Side-chain swaps in a minibinder for a Chlamydia dUTPase

The target is deoxyuridine 5'-triphosphate nucleotidohydrolase from Chlamydia caviae: MTIVCELESGADLPEYATEGASGADLRAHIEEPIAVLPGQRVLIPTGIKMQIPQGYEVQVRPRSGLALKHGIMVVNSPGTIDADYRGEVCIILANFGESTFIIEPKMRIAQAVVAPVVQAKFIVVDQEEGLTATSRGSRGFGHTGEK

The starting design is a 94-residue minibinder: QERRRYKLRFAFQEEGDSDELSPATIRRYLKQMFEVVEYHRRKGYMTAADAARFKRALEQLARGETPDGFTARFVNKGDGTYELELTLDPAAAQ

Predicted structure:
Amino acid sequence: MTIVCELESGADLPEYATEGASGADLRAHIEEPIAVLPGQRVLIPTGIKMQIPQGYEVQVRPRSGLALKHGIMVVNSPGTIDADYRGEVCIILANFGESTFIIEPKMRIAQAVVAPVVQAKFIVVDQEEGLTATSRGSRGFGHTGEK
Amino acid sequence: QERRRYKLRFAFQEEGDSDELSPATIRRYLKQMFEVVEYHRRKGYMTAADAARFKRALEQLARGETPDGFTARFVNKGDGTYELELTLDPAAAQ
């Protein structure tokens, strides 16, 4: 599938690092570095606008290396980009590390994961019928009554 | 080997919708802001002299003073985030 983009001067398209990658790297589109102090968050532009096909969304997810090494999170992960959104893709980064993290121009700061999406109807069950029975029932946290 | 840098940007959150930089906020984060200056010095983005100037400017801001030879801008991004932008006057650099 293809996502058509508008790209600001000097910005970079999302790029899959490997053939098996689930997410395409997103790069910071900033003129100079931004220091994110411990416990703080920042909104980072990418310079990208996307035309996402109907029936799909783009999810902004953290990079595992930044998360492990520096405690960098995407605050609203997965940051959902709806198919009708035409604004700039921006990344909300938070620093849960103990040291200041510096975002450099063109740094890979997040990833874009393209996913199919369905819209459901939610209805209330008929009071006389209730939900269908299952062997699990209302149990959620492990086996009970088997031994 | 990297070009020299004369501007630092610090991103943070503040309570309320303020258009003014609080000296108390600078005091709270002063050590971390010094670490950013030291990062730039160690990487060769700043001379030792300019790094010392940046540290003195941050100390002045922490006391509620206007830093000599710098432009300090407190920017309300309008999205609940704020930036301190601290720029060394090119004439004062070196």

The site on the target comprises strand residues P33 to A35, G39 to L43 and I102, with loop residues I30 to E32, L37, P38, T100 and E104. The binder's first strand makes backbone hydrogen bonds with target A35, and its first helix lies against target L37, P38, T100 and I102. All structures and outcomes here are computed rather than measured, with each effect on binding judged from the modelled interface. Each mutant is compared with the current lead, initially the starting design.

We begin with R to W at position 9 of the binder's first strand. The arginine rests against target E32 and I34, while its backbone pairs with target A35. The predicted effect is negative, and the mutant cannot be placed reliably on the target. A rigid indole probably suits this spot less well than a flexible, positive chain beside a glutamate.

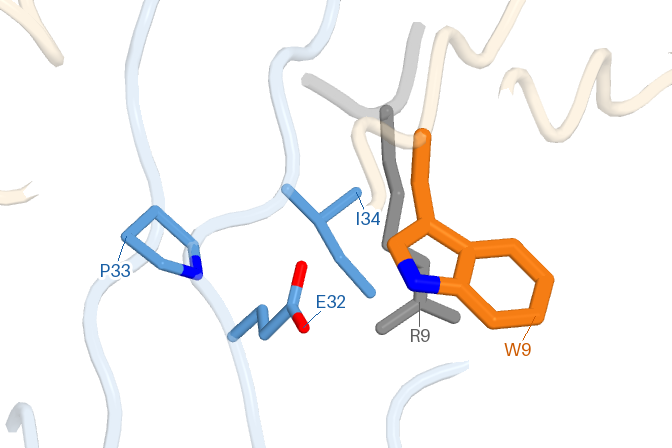
R to W at position 9, with the old side chain gray, the new one orange and target E32, P33 and I34 blue. In every panel, a dashed line is a polar contact in that particular model; the text goes by what most predictions agree on, which may be fewer bonds.

Next comes D to S at position 79, a binder loop residue that grazes target L43. The swap is predicted to be harmless but no help. Serine makes no persistent target contact, which suggests that the aspartate's light touch contributes little.

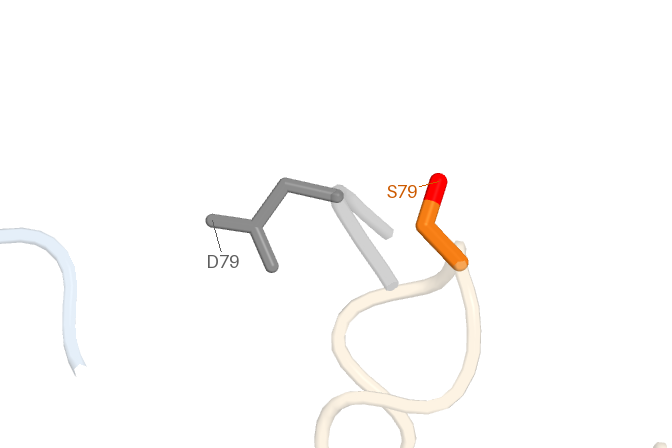
D to S at position 79, with the old binder laid onto the new pose and no target residue near enough to draw.

In the binder's third strand, E to L at position 83 replaces a glutamate that just reaches target I34. The predicted effect is neutral. Leucine also only brushes I34, so its hydrophobic surface probably gains little burial.

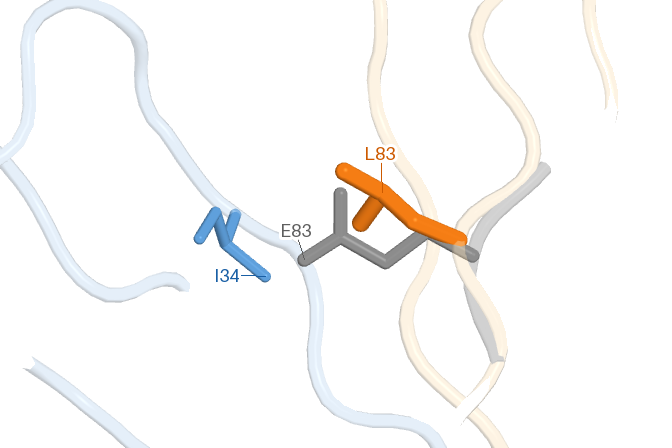
E to L at position 83, beside target I34.

The swap E to W at position 35 alters a residue in the binder's first helix that lightly touches target T100. The result is a predicted loss, with no dependable model of the complex. The large ring may crowd the place where the helix meets the target.

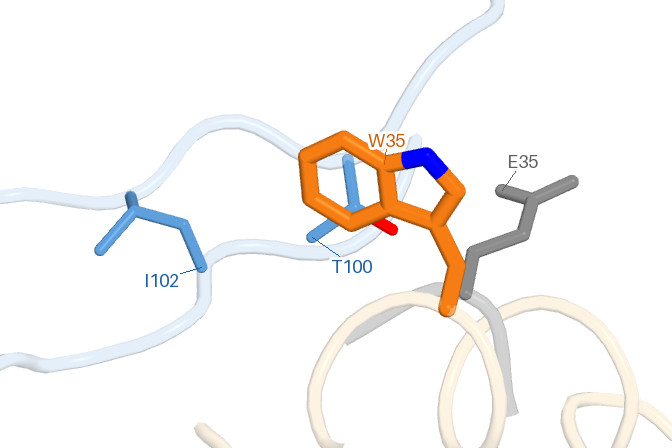
E to W at position 35, with target T100 and I102.

Back in the loop, D to Y at position 79 again replaces the aspartate that skims target L43. The prediction is essentially unchanged. Tyrosine makes only a glancing contact with target R41. Since small and large replacements fare alike, this position appears to be a tolerant edge of the interface.

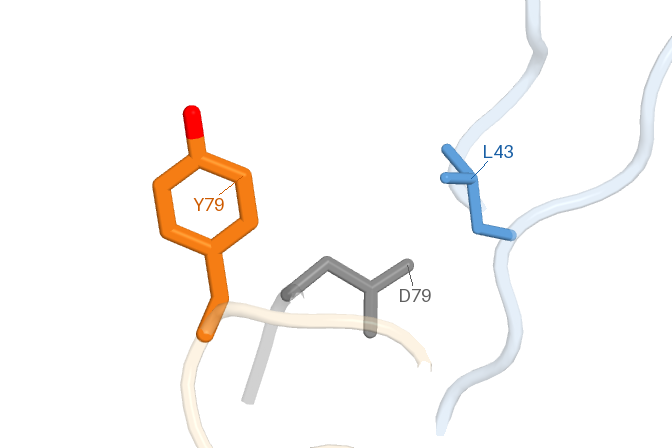
D to Y at position 79, near target L43.

Now consider R to L at position 5. This binder loop arginine lies against target P33 and forms a salt bridge with target E104. The swap is predicted to be harmful, and the binding pose becomes uncertain. Leucine cannot form the salt bridge, on which the starting design may depend.

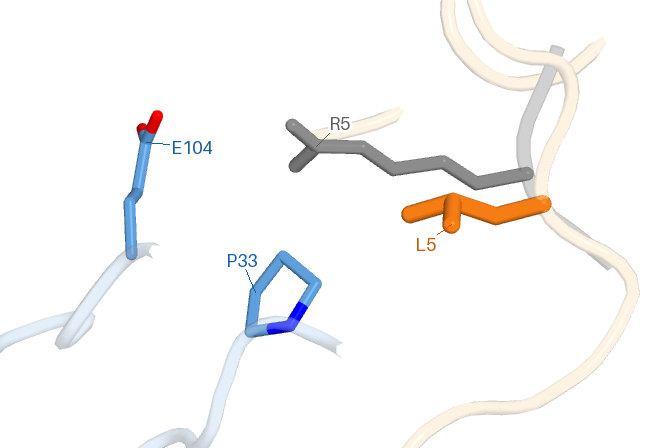
R to L at position 5, with target P33 and E104.

In the first helix, R to A at position 42 shortens a binder side chain that has no lasting contact with the target. The predicted effect is positive, and this mutant becomes the current lead. Alanine makes no steady contact either, so any benefit is presumably indirect, perhaps through its strong preference for helices.

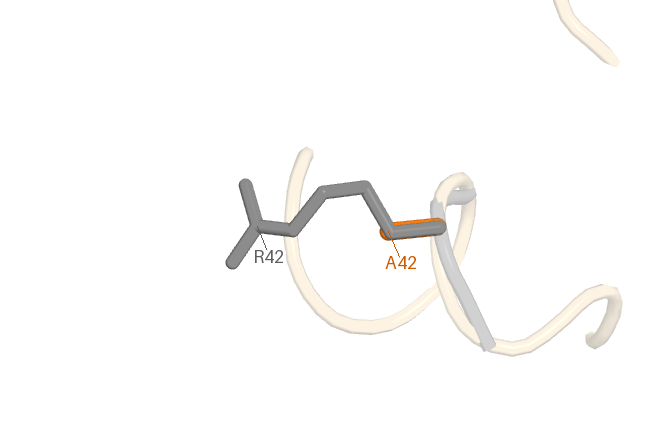
R to A at position 42, with no target residue close enough to show.

With A42 carried forward, R to K at position 5 replaces the arginine that meets target P33 and E104. This gives a predicted loss, and the mutant finds no well-defined pose. Charge alone seems insufficient in this background: lysine is shorter and lacks arginine's flat guanidinium group, with its multiple hydrogen-bond donors.

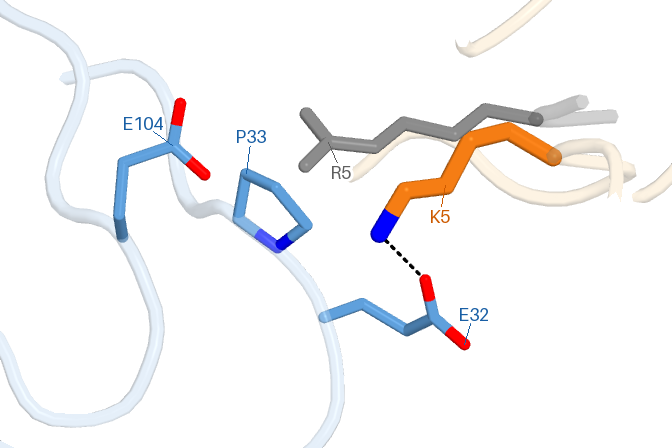
R to K at position 5, with target E32, P33 and E104.

The swap H to W at position 40 enlarges a binder helix residue in marginal contact with target I102. Its predicted effect is negative. The modelled complex is too uncertain for new contacts to be read, though there may be too little room for an indole.

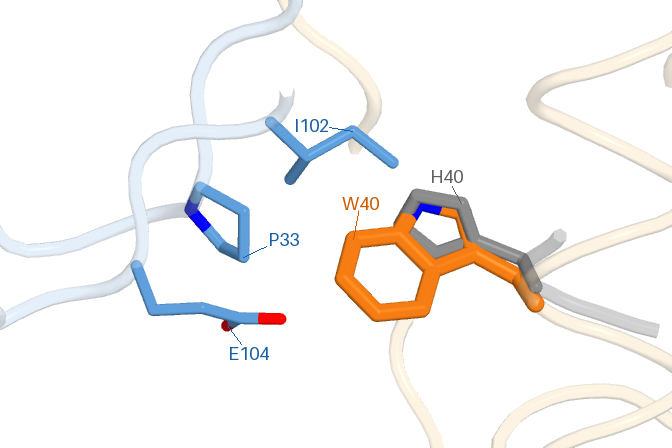
H to W at position 40, with target P33, I102 and E104.

In the first strand, A to D at position 11 changes a binder residue that nestles against target I34 and V42 and pairs its backbone with target A35. The swap is predicted to be harmful, leaving no trustworthy pose. It would probably bury a charge among hydrophobic side chains, and aspartate is also a poor strand former.

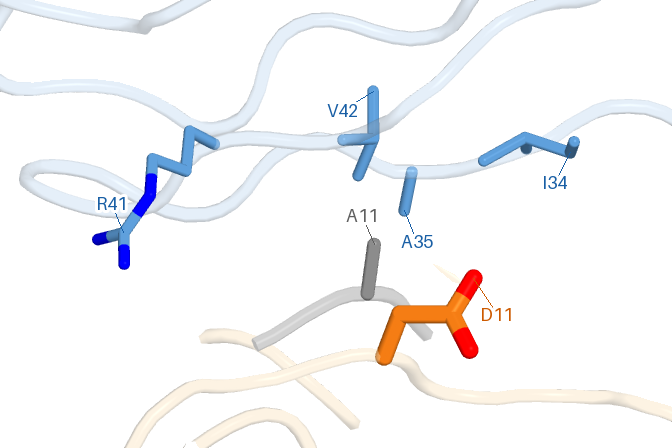
A to D at position 11, with target I34, A35, R41 and V42.

Next, E to D at position 38 shortens a binder helix residue with no steady target contact. There is a predicted gain, and the current lead now carries D38 and A42. The aspartate makes no steady contact either, but the interface shifts. Binder F12 moves from target Q40 to L37, binder Y39 leans against target E104, and binder R5 loses its salt bridge to E104. The benefit may come from this reseating, although the contacts do not show what causes it.

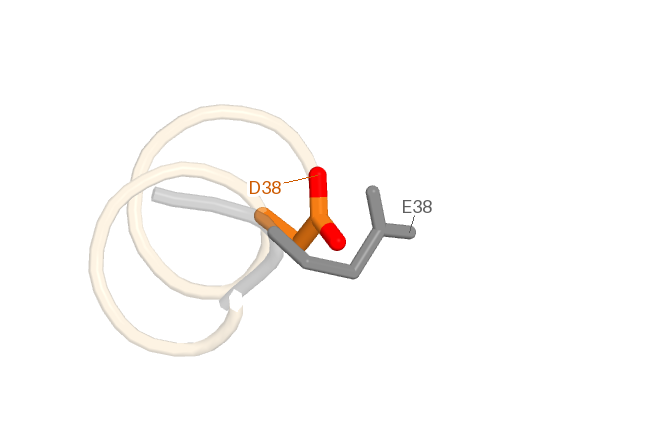
E to D at position 38, with no target residue within drawing range.

On this background we revisit R to L at position 5, where the arginine now contacts only target P33. The predicted gain is large, and L5 joins the current lead. Leucine keeps the contact with P33, and binder K7 gains a salt bridge with target E32. The same swap was predicted to be harmful when it removed a salt bridge. With that bridge already gone, a compact hydrophobic group probably makes the better partner for the proline ring. A swap's value can thus depend on the rest of the design.

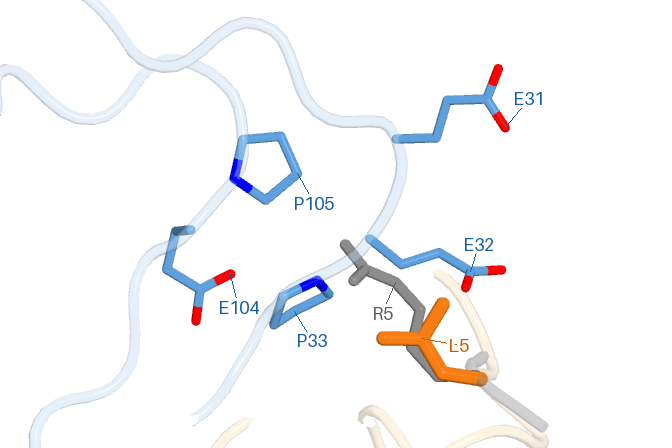
R to L at position 5, with target E31, E32, P33, E104 and P105.

The swap Y to N at position 29 replaces a binder helix tyrosine that lies on target L37 and hydrogen bonds to target Q40 and the backbone of target P38. The predicted effect is strongly negative. Asparagine still touches L37 but makes neither hydrogen bond. Among other shifts, binder F12 leaves L37, and binder Q32 moves from P38 to L37. Tyrosine probably has the reach to cover the leucine and meet the polar groups beyond it, which asparagine lacks.

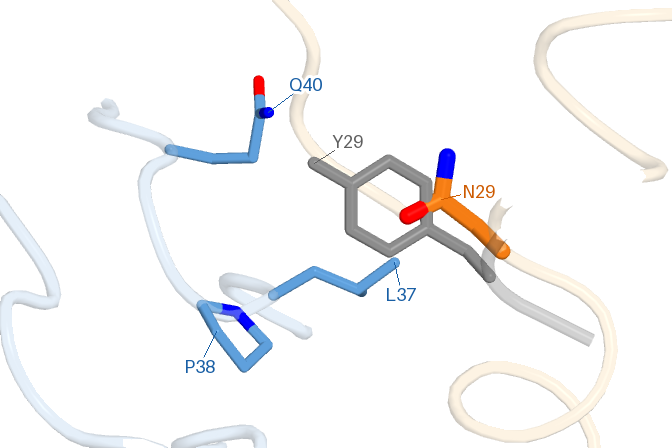
Y to N at position 29, with target L37, P38 and Q40.

In the first strand, F to Y at position 10 adds a hydroxyl to a binder ring that rests on target A35. A large predicted loss follows. The ring stays on A35, but binder M33 loses target L37, binder Y39 no longer presses against target E104, and binder Y29 loses its bond to the target P38 backbone. The hydroxyl may fit poorly in nonpolar surroundings and displace the neighboring helix.

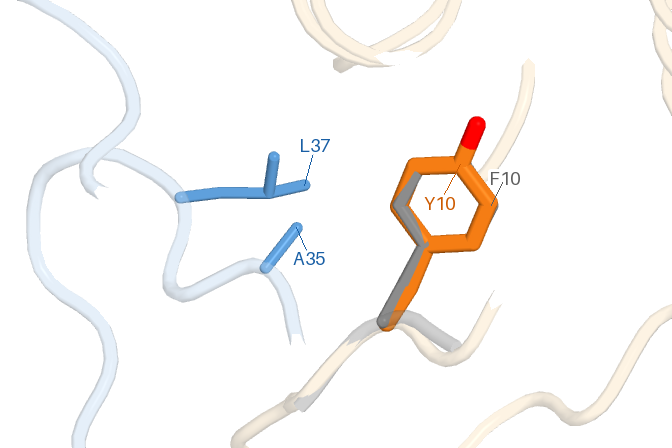
F to Y at position 10, with target A35 and L37.

Returning to the loop, L to M at position 5 replaces the leucine that sits against target P33. The swap is predicted to be very harmful. Methionine also contacts P33, and binder Y29 loses its bond to the target P38 backbone. These changes hardly explain so large an effect, but leucine's branched shape may fit better than a flexible, unbranched chain.

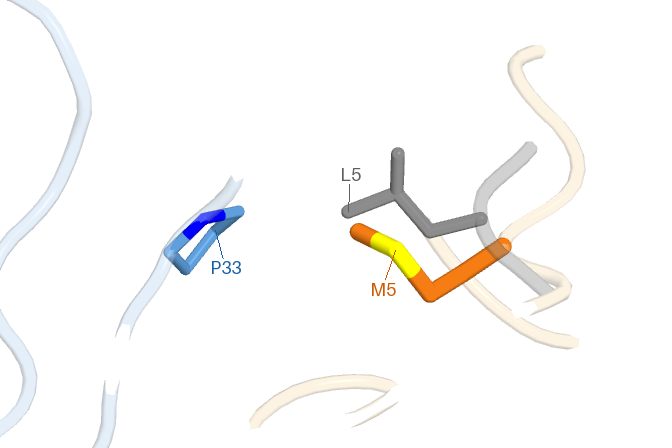
L to M at position 5, beside target P33.

Nearby, K to M at position 7 removes the charge from a binder strand residue that lies along target E32 and forms a salt bridge with it. The predicted loss is large. Methionine scarcely reaches E32. Binder F10 and M33 lose their contacts with target A35 and L37, respectively, and binder Y29 again loses its backbone partner. A positive group likely suits this acidic patch better than a neutral one.

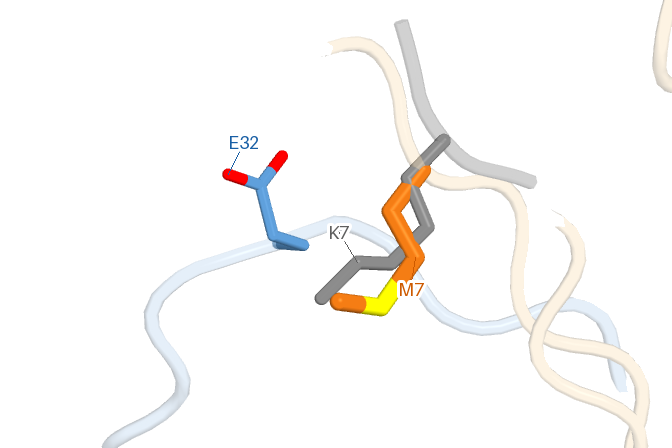
K to M at position 7, beside target E32.

The swap Y to F at position 45 removes the hydroxyl from a binder loop tyrosine that touches target E104 and hydrogen bonds to it. The predicted effect is strongly negative. Phenylalanine holds no steady target contact, and among other rearrangements, binder F12 and M33 both leave target L37. The hydroxyl's bond to the glutamate probably anchors this side of the interface.

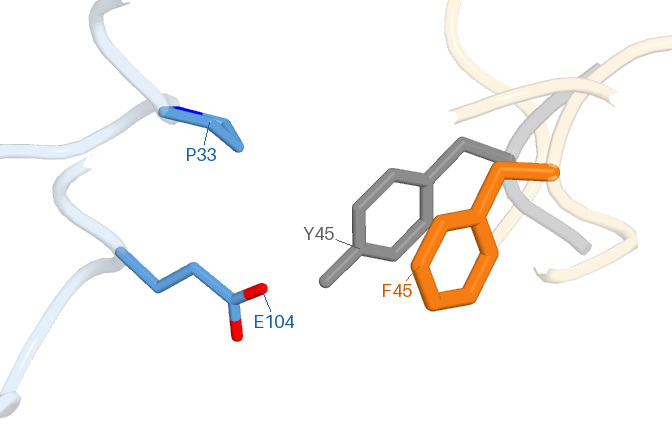
Y to F at position 45, with target P33 and E104.

In the third strand, L to F at position 84 enlarges a binder residue that makes no sustained target contact. The swap is predicted to be helpful, and the mutant becomes the current lead. Phenylalanine likewise stays off the target, so it may act through the binder's internal packing. Binder F12 gains contact with target Q40, and binder Y45 with target P33. The salt bridge from binder K7 disappears, as do the hydrogen bonds from binder Q13 to the target at Q40 and from binder Y29 to the target P38 backbone. None of those bonds therefore seems indispensable, and their loss may not by itself explain the earlier outcomes.

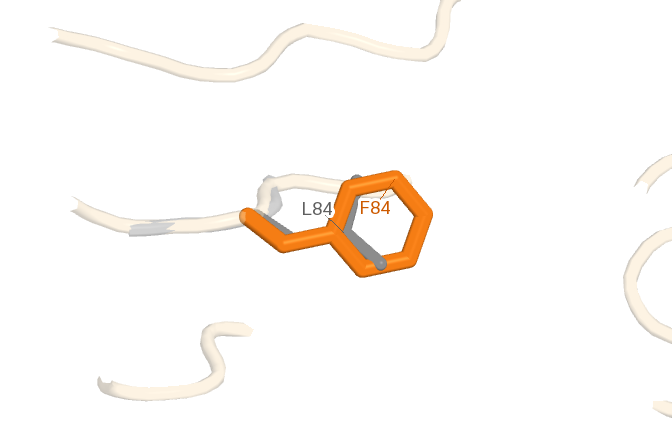
L to F at position 84, with no target residue near enough to appear.

The best design overall carries L5, D38, A42 and F84, and shows a large predicted gain over the start, with a confidently modelled interface: QERRLYKLRFAFQEEGDSDELSPATIRRYLKQMFEVVDYHRAKGYMTAADAARFKRALEQLARGETPDGFTARFVNKGDGTYEFELTLDPAAAQ

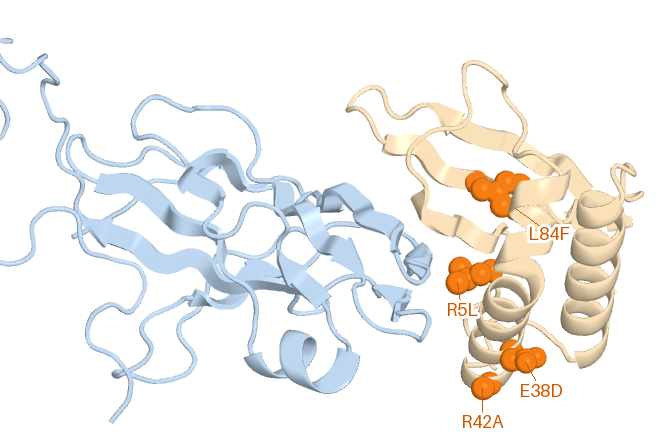
The whole final complex, with the target pale blue, the binder pale orange and the side chains that differ from the start as orange spheres.

For this target, the predictions favor a binder strand that pairs with target A35 through positions 9 and 11. They prefer arginine to tryptophan at 9, beside target E32 and I34, and a small nonpolar residue at 11, against target I34 and V42. Phenylalanine at 10 covers target A35 and L37, while binder F12 and Q13 extend the interface to target Q40 and R41. Tyrosine is favored at 29, where it meets target L37 and Q40, and at 45, where it joins binder Y39 in hydrogen bonding to target E104. Lysine is preferred to methionine at 7, near target E32. Position 5, on target P33, favors arginine while it can bridge to E104, and leucine in the later background where it does not.

The predictions argue against tryptophan at binder positions 9, 35 and 40, aspartate at 11, a hydroxyl added at 10 or removed at 45, asparagine at 29, and lysine or methionine at 5. Positions 79 and 83 tolerate the swaps tried without predicted benefit. Residues off the target also deserve attention, since D38, A42 and F84 each bring a predicted gain without any steady contact of their own.